Designing an antibody against an SGNH/GDSL hydrolase

An isoleucine on a target helix, surrounded by residues from both antibody chains, is the landmark of this site. The target is an SGNH/GDSL hydrolase family protein from Paraburkholderia terrae, possibly just one domain of it, and the binder is an antibody Fv. The structures here are predicted, and every binding outcome is computed from their interfaces rather than measured.

Target sequence: MRSEFRVLFVGNSYTTRNDMPTMLARLLEAGIPDMQVKVDVLAFGGASLAAHWNRGEVQKRLAAQKWNAVVLQDQSTRPLRALKSMQEHVRRFVDEIQISGAKPYLYMTWARKNDPASQANIVTAFQGLAKVTGARVIPVGLA

Starting antibody: VH: EVQLVESGGGLVKPGGSLKLSCAASGFTFSEYLMSWVRQTPEKRLELVAHISSEGSMTYYPDTVKGRFTISRDNAKNTLYLQMSSLKSEDTAMYYCTRSDLGIRAFDYWGQGTTLTVSS VL: DIVMTQSHKFMSTSVGDRVSITCKASQDIEDDLAWYQQRPGQSPKLLIYSASNRFTGVPDRFTGSGSGTDFTFTISSVQAEDLAVYYCQQYYSNPDTFGGGTKLEIK

The predicted pose of the binder on its target:
């Protein structure tokens, strides 16, 4: 059997509705074809990274087993409306993820169809987060 | 100005224990991953331990795992290394180091404190 | 553990010369590679991170290049104060590991 590449996706329940774990696994397997990618999801409705941090379950999952990657998704409005809080919680999680030995990723959201002008601001926010935290950005819309 | 000042080194017999301290100033200590790195008499550099900025995650290489404990007191801006079951191969200069998440490398180092383990 | 190899323990050079120090990783580490300078009697200082980014305050005569497994650190015009031991370090995978160091001396 191929070696497993274990991914923890930290997000909200709307992400799982689109079979995001399967789509992410296929995308990652295209980049690492000798490995089987397994994606586990930790999500609840409307969850922000601040809520995930305060709940403590991500920290528990990081301690309980080895992960190759952790993908962080904040609530979709927060890159524009609460960037300071988003940056702080991304920093906290990246710190924990890196020490655990996993690679941290940010799941970038896209502007809604009815507000395409905000897309540039979203990209700028995620690029800035990546620079200050060391996390790498996965563009949303791959699904 | 970022400053890291280690203390607590000395001479210890094999099997003994010692606690190192590192006093930090010139930056917001609680926002940074901190580490201990040692330099052997042969001048090799080796990771000893990492601790997350909140103190909740730690990492130890197999060479020290189970014998050394890294900890931090963010209210006192102090990093610690509790060492036990010391061996002659633990003899080294011990450096306190800081990592900025955007950089990830060890961007600032203290002057070090020397541990000698001999009978 | 990822082994970092610096093939030359010593290198001789003259002030004003261009010198390059190499570092090889035992596996692909992308660009998660740093270079440190340790002058006699001093602690290491970060010069380069992410293989090619100069740390704050580092003169532009210090450059880094490479990715994957093969990395090079270059001093474009050696100065007297550049006499030191230079270490590479990977931070791709725990534990972080260092090269054995390359001591730069002036003829």
């Amino acid at each position: 059997m191929r070696s497993e590449f274990r991914v923890l996706f930290v997000g909200n329940s709307y992400t799982t509705r689109n079979d995001m774990p399967t789509m992410l696994a296929r995308l990652l397997e295209a980049g690492i074809p000798d490995m089987q990618v397994k994606v586990d999801v930790l999500a609840f409705g409307g969850a922000s990274l601040a809520a995930h941090w305060n709940r403590g379950e991500v920290q528990k999952r990081l301690a309980a087993q080895k992960w190759n990657a952790v993908v962080l998704q904040d609530q979709s409005t927060r890159p524009l409306r609460a960037l300071k809080s988003m940056q702080e919680h991304v920093r906290r999680f990246v710190d924990e993820i890196q020490i655990s030995g996993a690679k941290p990723y940010l799941y970038m959201t896209w502007a809604r169809k009815n507000d395409p002008a905000s897309q540039a601001n979203i990209v700028t926010a995620f690029q800035g987060l990546a620079k200050v935290t060391g996390a790498r950005v996965i563009p949303v819309g791959l699904a | 100005e970022v400053q890291l000042v280690e203390s607590g080194g000395g001479l210890v017999k094999p099997g003994g224990s010692l606690k190192l301290s590192c006093a930090a100033s010139g930056f917001t200590f609680s926002e940074y991953l901190m580490s201990w790195v040692r330099q052997t008499p042969e001048k090799r550099l080796e990771l000893v331990a990492h601790i997350s900025s909140e103190g909740s995650m730690t990492y130890y290489p197999d060479t020290v795992k189970g014998r050394f404990t890294i900890s931090r007191d963010n209210a006192k801006n102090t990093l610690y290394l509790q060492m036990s079951s010391l061996k002659s191969e633990d003899t080294a200069m011990y450096y306190c180091t800081r990592s900025d998440l955007g950089i990830r490398a060890f961007d600032y180092w203290g002057q070090g404190t020397t541990l000698t383990v001999s009978s | 553990d990822i082994v970092m190899t610096q093939s030359h323990k010593f290198m001789s050079t003259s002030v004003g010369d261009r010198v390059s120090i190499t570092c090889k990783a035992s596996q692909d580490i992308e660009d998660d590679l740093a270079w440190y300078q340790q002058r006699p009697g001093q602690s290491p200082k970060l010069l380069i991170y992410s293989a090619s980014n100069r740390f704050t305050g580092v003169p532009d005569r210090f450059t880094g290049s490479g990715s994957g497994t093969d990395f090079t650190f270059t001093i474009s015009s050696v100065q007297a104060e550049d006499l030191a031991v230079y270490y590479c370090q990977q931070y791709y995978s725990n534990p972080d590991t260092f090269g054995g160091g390359t001591k730069l001396e002036i003829k």

Numbering runs sequentially along each chain, and antibody residues are marked heavy or light. The isoleucine is target I99, which meets heavy L33, H50 and M57 and light N94. Its helix also carries the charged target residues E88, R91, R92, D95 and E96, which face the heavy chain. The light chain reaches target K103 and R136, both on strands. Each mutant is made from, and compared with, the best design so far.

1. What happens with heavy E54M + light D32E? Computed binding goes up. In CDR-H2, heavy E54 forms salt bridges with target R91 and R92 but also lies near the like charge of target E88. Methionine gives up both the attraction and the repulsion, and rests against target W53 and R92. In CDR-L1, light D32 only grazes target K103 and R136, whereas the longer glutamate forms salt bridges with both. Heavy M57 also gains contact with target L62 and A63. Either substitution could be responsible, and both are carried forward.

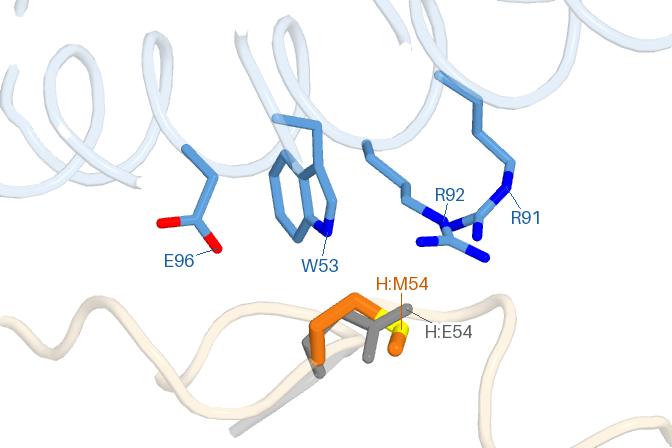
Heavy E54M with target W53, R91, R92 and E96, showing the old side chain in gray, the new one in orange and the target residues in blue. Each close-up shows one of several predicted models, with close polar atoms joined by dashes; the text counts only contacts that most of the models share.

2. How does heavy H50F + heavy T58S fare? Computed binding goes down. At heavy 50, phenylalanine leans on target I99 just as histidine does, and at heavy 58 both threonine and serine merely brush it. A more hydrophobic ring might seem a natural partner for isoleucine, but the contacts show no gain and do not explain the loss. The pair is dropped.

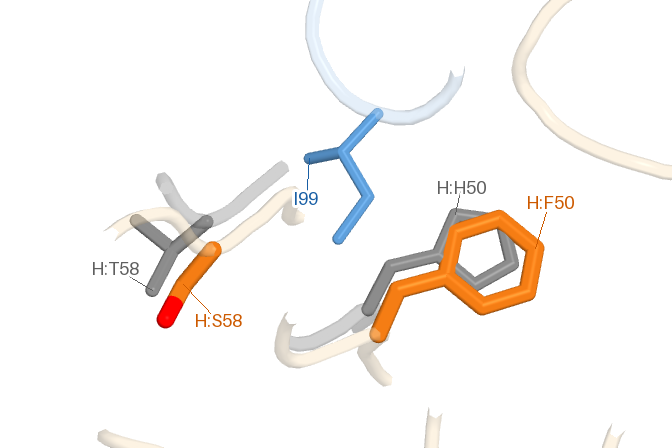
Heavy H50F and heavy T58S with target I99.

3. What comes of heavy L33V + light N94D? Computed binding falls sharply, and no reliable complex is predicted. In the best design so far, heavy L33 in CDR-H1 touches target I99, and light N94 in CDR-L3 hydrogen-bonds to that residue's backbone. Valine shortens the reach of the first, while aspartate removes the side-chain hydrogen-bond donor of the second and adds a negative charge. Either could unsettle the grip on target I99, and neither is kept.

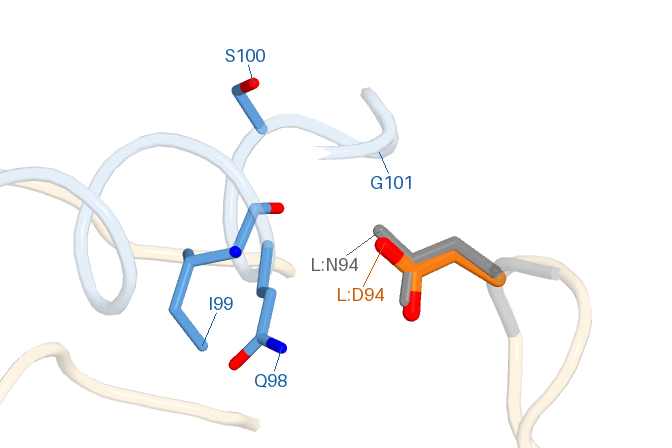
Light N94D with target Q98, I99, S100 and G101.

4. And heavy L33Y + heavy M57R? Computed binding goes down. Tyrosine at heavy 33 keeps the contact with target I99 and extends to D95, without a hydrogen bond. Arginine at heavy 57 still lies along target L62, E96, I99 and S100, but loses A63 and makes no salt bridge with E96. An unpaired charge on this partly hydrophobic patch may be costly, though the tyrosine could also be at fault. Both are set aside.

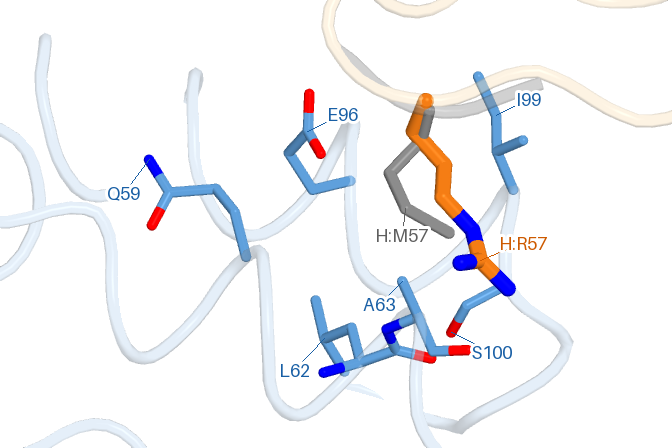
Heavy M57R with target Q59, L62, A63, E96, I99 and S100.

5. What does heavy L33Q do on its own? Computed binding goes up. Glutamine preserves leucine's contact with target I99 and adds hydrogen bonds to the side chains of target D95 and Q98 and to the backbone of D95. Its methylene groups can lie against the isoleucine while its amide serves the polar neighbours, which probably explains the gain. That gain comes even though heavy E31 loses hold of target R91 and heavy M54 slips off R92. The glutamine is carried forward.

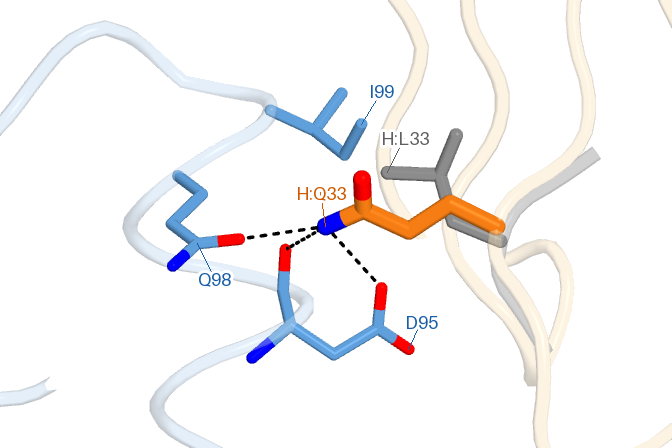
Heavy L33Q with target D95, Q98 and I99.

6. What is the effect of heavy S52T + heavy S53H? Computed binding drops steeply, and the prediction no longer places the antibody with any certainty. These CDR-H2 serines sit close against the target helix, with heavy S52 hydrogen-bonding to target E96 and heavy S53 to target R91 and D95. Threonine adds a branch and histidine a whole ring, so crowding of this network is a plausible cause, although the two effects cannot be separated. The serines stay.

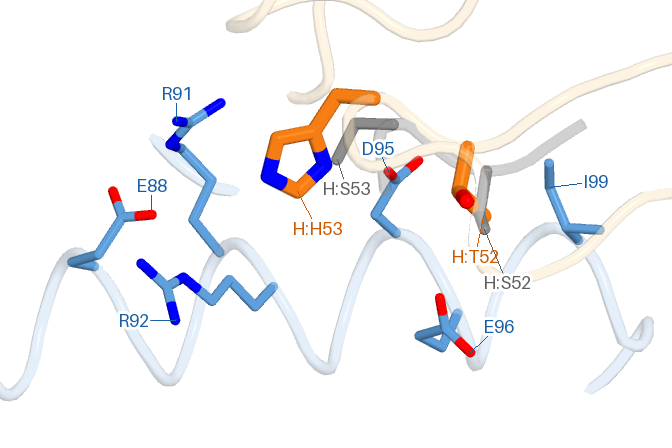
Heavy S53H and heavy S52T with target E88, R91, R92, D95, E96 and I99.

7. Where does heavy M57F + heavy L101S lead? Computed binding stays about the same. Phenylalanine at heavy 57 covers the same target residues as methionine. In CDR-H3, serine gives up leucine's packing against target R91, D95 and T133, and instead hydrogen-bonds to the T133 backbone and, through its own backbone, to target Q98. Heavy E31 returns to target R91, while heavy Q33 loses its bond to the D95 backbone. Gains and losses may cancel, and the mutant is not adopted.

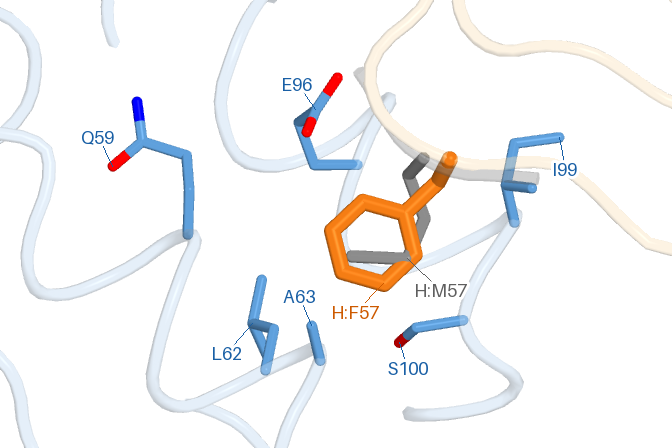
Heavy M57F with target Q59, L62, A63, E96, I99 and S100.

8. What about heavy I51L? Computed binding is essentially unchanged. Both isomers make only glancing contact with target I99, so this CDR-H2 side chain seems to contribute little directly to the interface. Isoleucine remains.

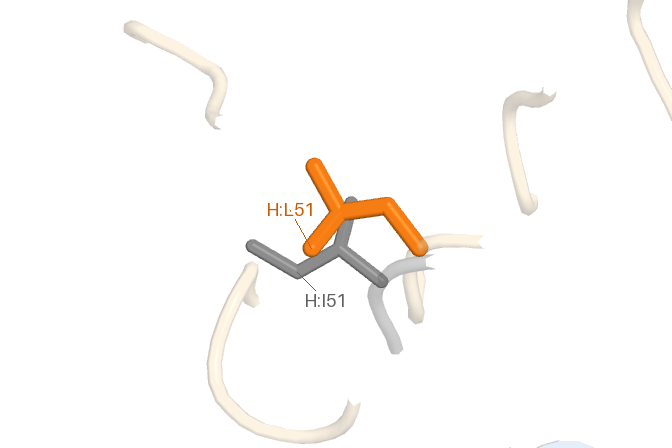
Heavy I51L, with no target residue close enough to be drawn.

9. How does the design respond to heavy L101M? Computed binding goes up. Leucine lies against target R91, D95 and T133. Methionine keeps these, reaches target V94 and Q98 as well, and makes a backbone hydrogen bond to Q98. A longer, unbranched side chain probably follows the surface between the two target helices more closely. Heavy Q33 loses its bond to the backbone of target D95, but the mutant still becomes the best design so far.

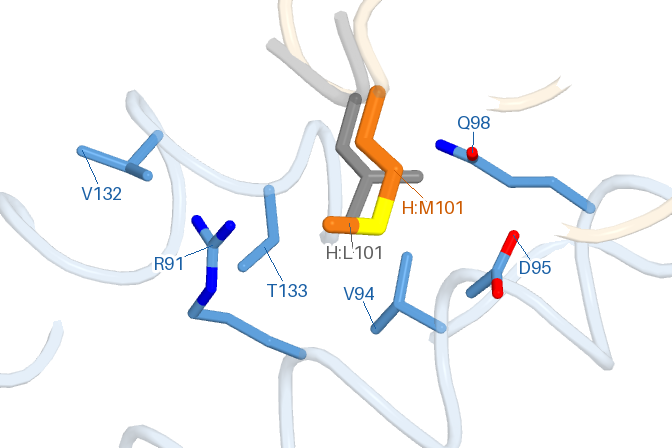
Heavy L101M with target R91, V94, D95, Q98, V132 and T133.

10. What if that position changes again, with heavy M101F? Computed binding goes down. The ring touches target R91, V132 and T133 but loses methionine's packing with V94, D95 and Q98. Next door, heavy G102 loses its backbone-to-backbone hydrogen bond with target V132. A rigid ring seems to fit less well and to shift the loop, and new contacts from heavy Q33 and S52 do not make up for it. Methionine stays.

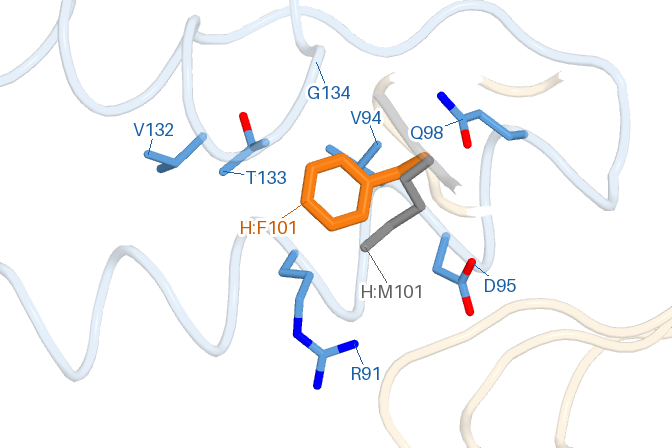
Heavy M101F with target R91, V94, D95, Q98, V132, T133 and G134.

11. And what of heavy M101Y? Computed binding goes down here too. Tyrosine holds on to target R91, D95 and T133, but no longer packs with V94 or Q98. The bond from heavy G102 to target V132 disappears again, as does the salt bridge from light E32 to target R136. Two aromatic residues giving the same result suggest that shape matters more here than bulk. Methionine is retained.

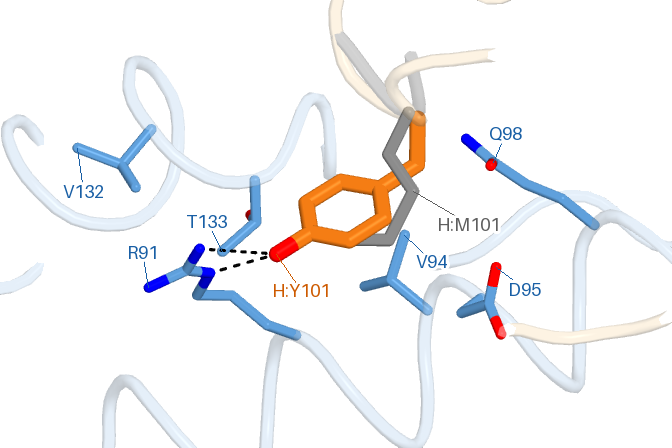
Heavy M101Y with target R91, V94, D95, Q98, V132 and T133.

12. What follows from heavy H50T + light Y92F? Computed binding goes down. Threonine still touches target I99. In CDR-L3, phenylalanine keeps tyrosine's packing and backbone hydrogen bond with target K103, neither of which needs the hydroxyl. Elsewhere, heavy M101 loses target Q98 and heavy S52 loses I99, while the heavy chain gains contacts with target R91 and W53. These mixed shifts point to no clear cause, and the pair is discarded.

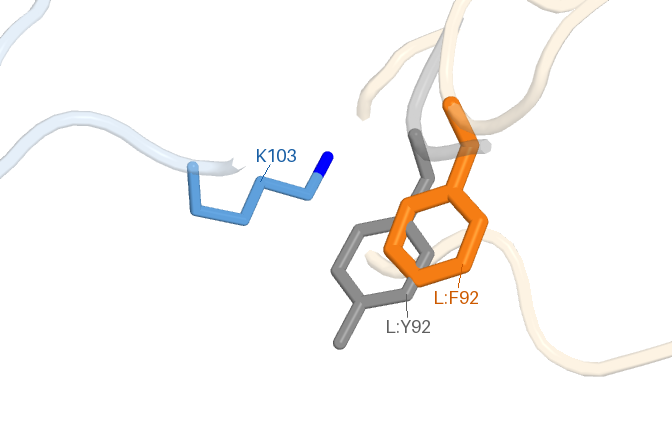
Light Y92F with target K103.

13. What does light N94R bring? Computed binding holds roughly level. Arginine keeps asparagine's hydrogen bond to the backbone of target I99, adds one to the backbone of Q98 and touches target G101. Both side chains can donate hydrogen bonds to backbone carbonyls, which may be what this position needs. The extra contacts bring no clear benefit, so asparagine stays.

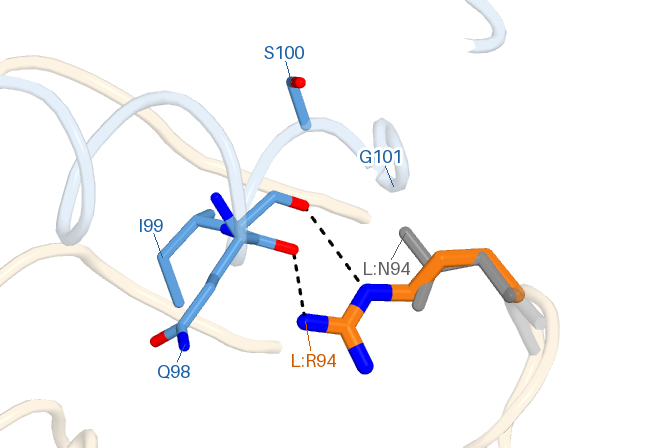
Light N94R with target Q98, I99, S100 and G101.

14. How does heavy I51Y turn out? Computed binding hardly moves. Like isoleucine, tyrosine only skims target I99. Its neighbours adjust: heavy M54 and M57 gain backbone hydrogen bonds to target D95 and E96 respectively, while heavy S56 loses its bond to E96 and heavy M101 its packing with target Q98. The exchange appears to be even, and the substitution is not kept.

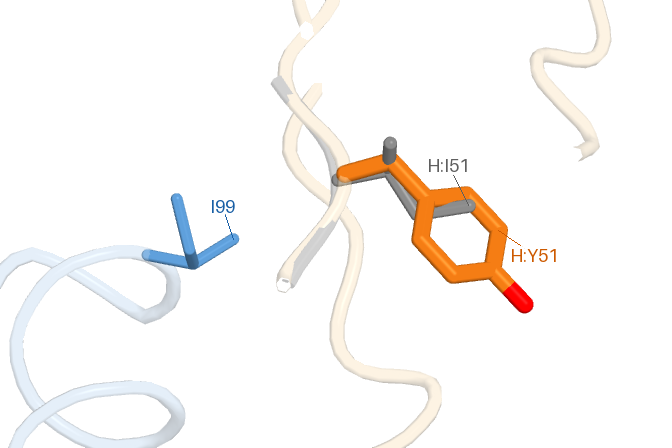
Heavy I51Y with target I99.

15. What happens with heavy H50P + heavy S99T? Computed binding goes up. Proline touches target I99 as histidine does, and at heavy 99 in CDR-H3 neither serine nor threonine has a lasting target contact. Heavy S53 regains a hydrogen bond to target R91 and heavy M54 its contact with W53, while heavy M101 loses its backbone bond to target Q98. Similar shifts accompany the decline in mutant 12, so they do not explain this gain. An indirect effect on loop shape is possible, from either substitution. Both are carried forward.

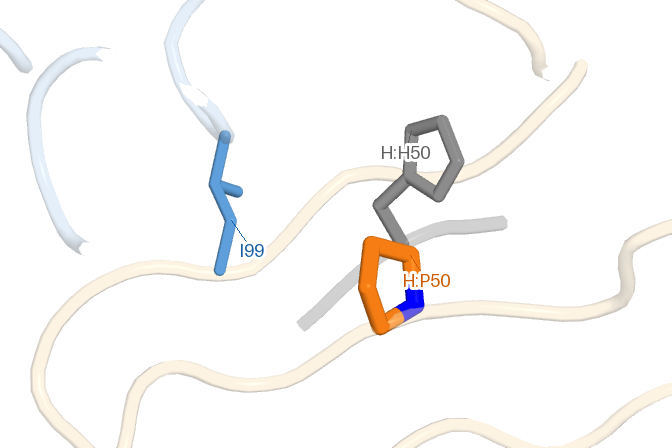
Heavy H50P with target I99.

16. What is the result of heavy M54F + light E32Q? Computed binding stays about the same. Phenylalanine meets target W53 and R92 as methionine does. Glutamine, lacking the negative charge, loses the salt bridges to target K103 and R136 and finds no stable partner. Either those bridges are worth little or the ring compensates for them, and this mutant cannot distinguish the two. It is not adopted.

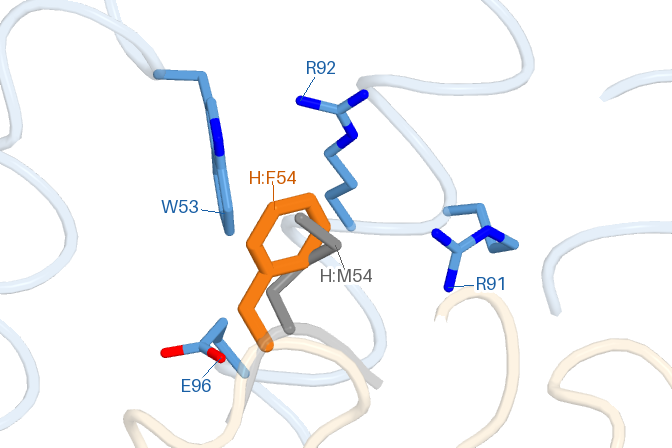
Heavy M54F with target W53, R91, R92 and E96.

The best design overall is mutant 15, which carries heavy L33Q + H50P + E54M + S99T + L101M and light D32E. Its computed binding is far above that of the starting antibody, and its interface is predicted with confidence.

Final antibody: VH: EVQLVESGGGLVKPGGSLKLSCAASGFTFSEYQMSWVRQTPEKRLELVAPISSMGSMTYYPDTVKGRFTISRDNAKNTLYLQMSSLKSEDTAMYYCTRTDMGIRAFDYWGQGTTLTVSS VL: DIVMTQSHKFMSTSVGDRVSITCKASQDIEDELAWYQQRPGQSPKLLIYSASNRFTGVPDRFTGSGSGTDFTFTISSVQAEDLAVYYCQQYYSNPDTFGGGTKLEIK

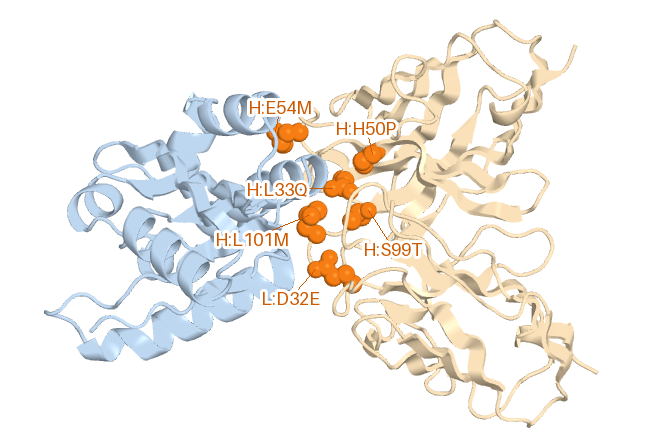
The whole final complex, with the target in pale blue, the antibody in pale orange and the side chains that differ from the start as orange spheres.

What does this target want from a binder? The predictions favor a close fit along the target helix from R91 to I99. The clearest preferences, each shown by a single substitution, are glutamine at heavy 33, to hydrogen-bond with target D95 and Q98 while touching I99, and flexible methionine at heavy 101, between target V94 and T133. Aromatic rings at heavy 101 are best avoided, as both cost the backbone bond from heavy G102 to target V132.

On evidence from paired substitutions, the predictions also favor small serines at heavy 52 and 53, hydrophobic side chains at heavy 54 and 57, and proline at heavy 50 together with threonine at heavy 99. Light 94 seems to need a hydrogen-bond donor for the target backbone. Acidic residues at light 30 and 32 complement target R136 and K103, though the value of the charge at light 32 is uncertain, and heavy 51 tolerates change without benefit. The combinations most strongly disfavored are enlarging both serines, and shortening heavy 33 while making light 94 acidic.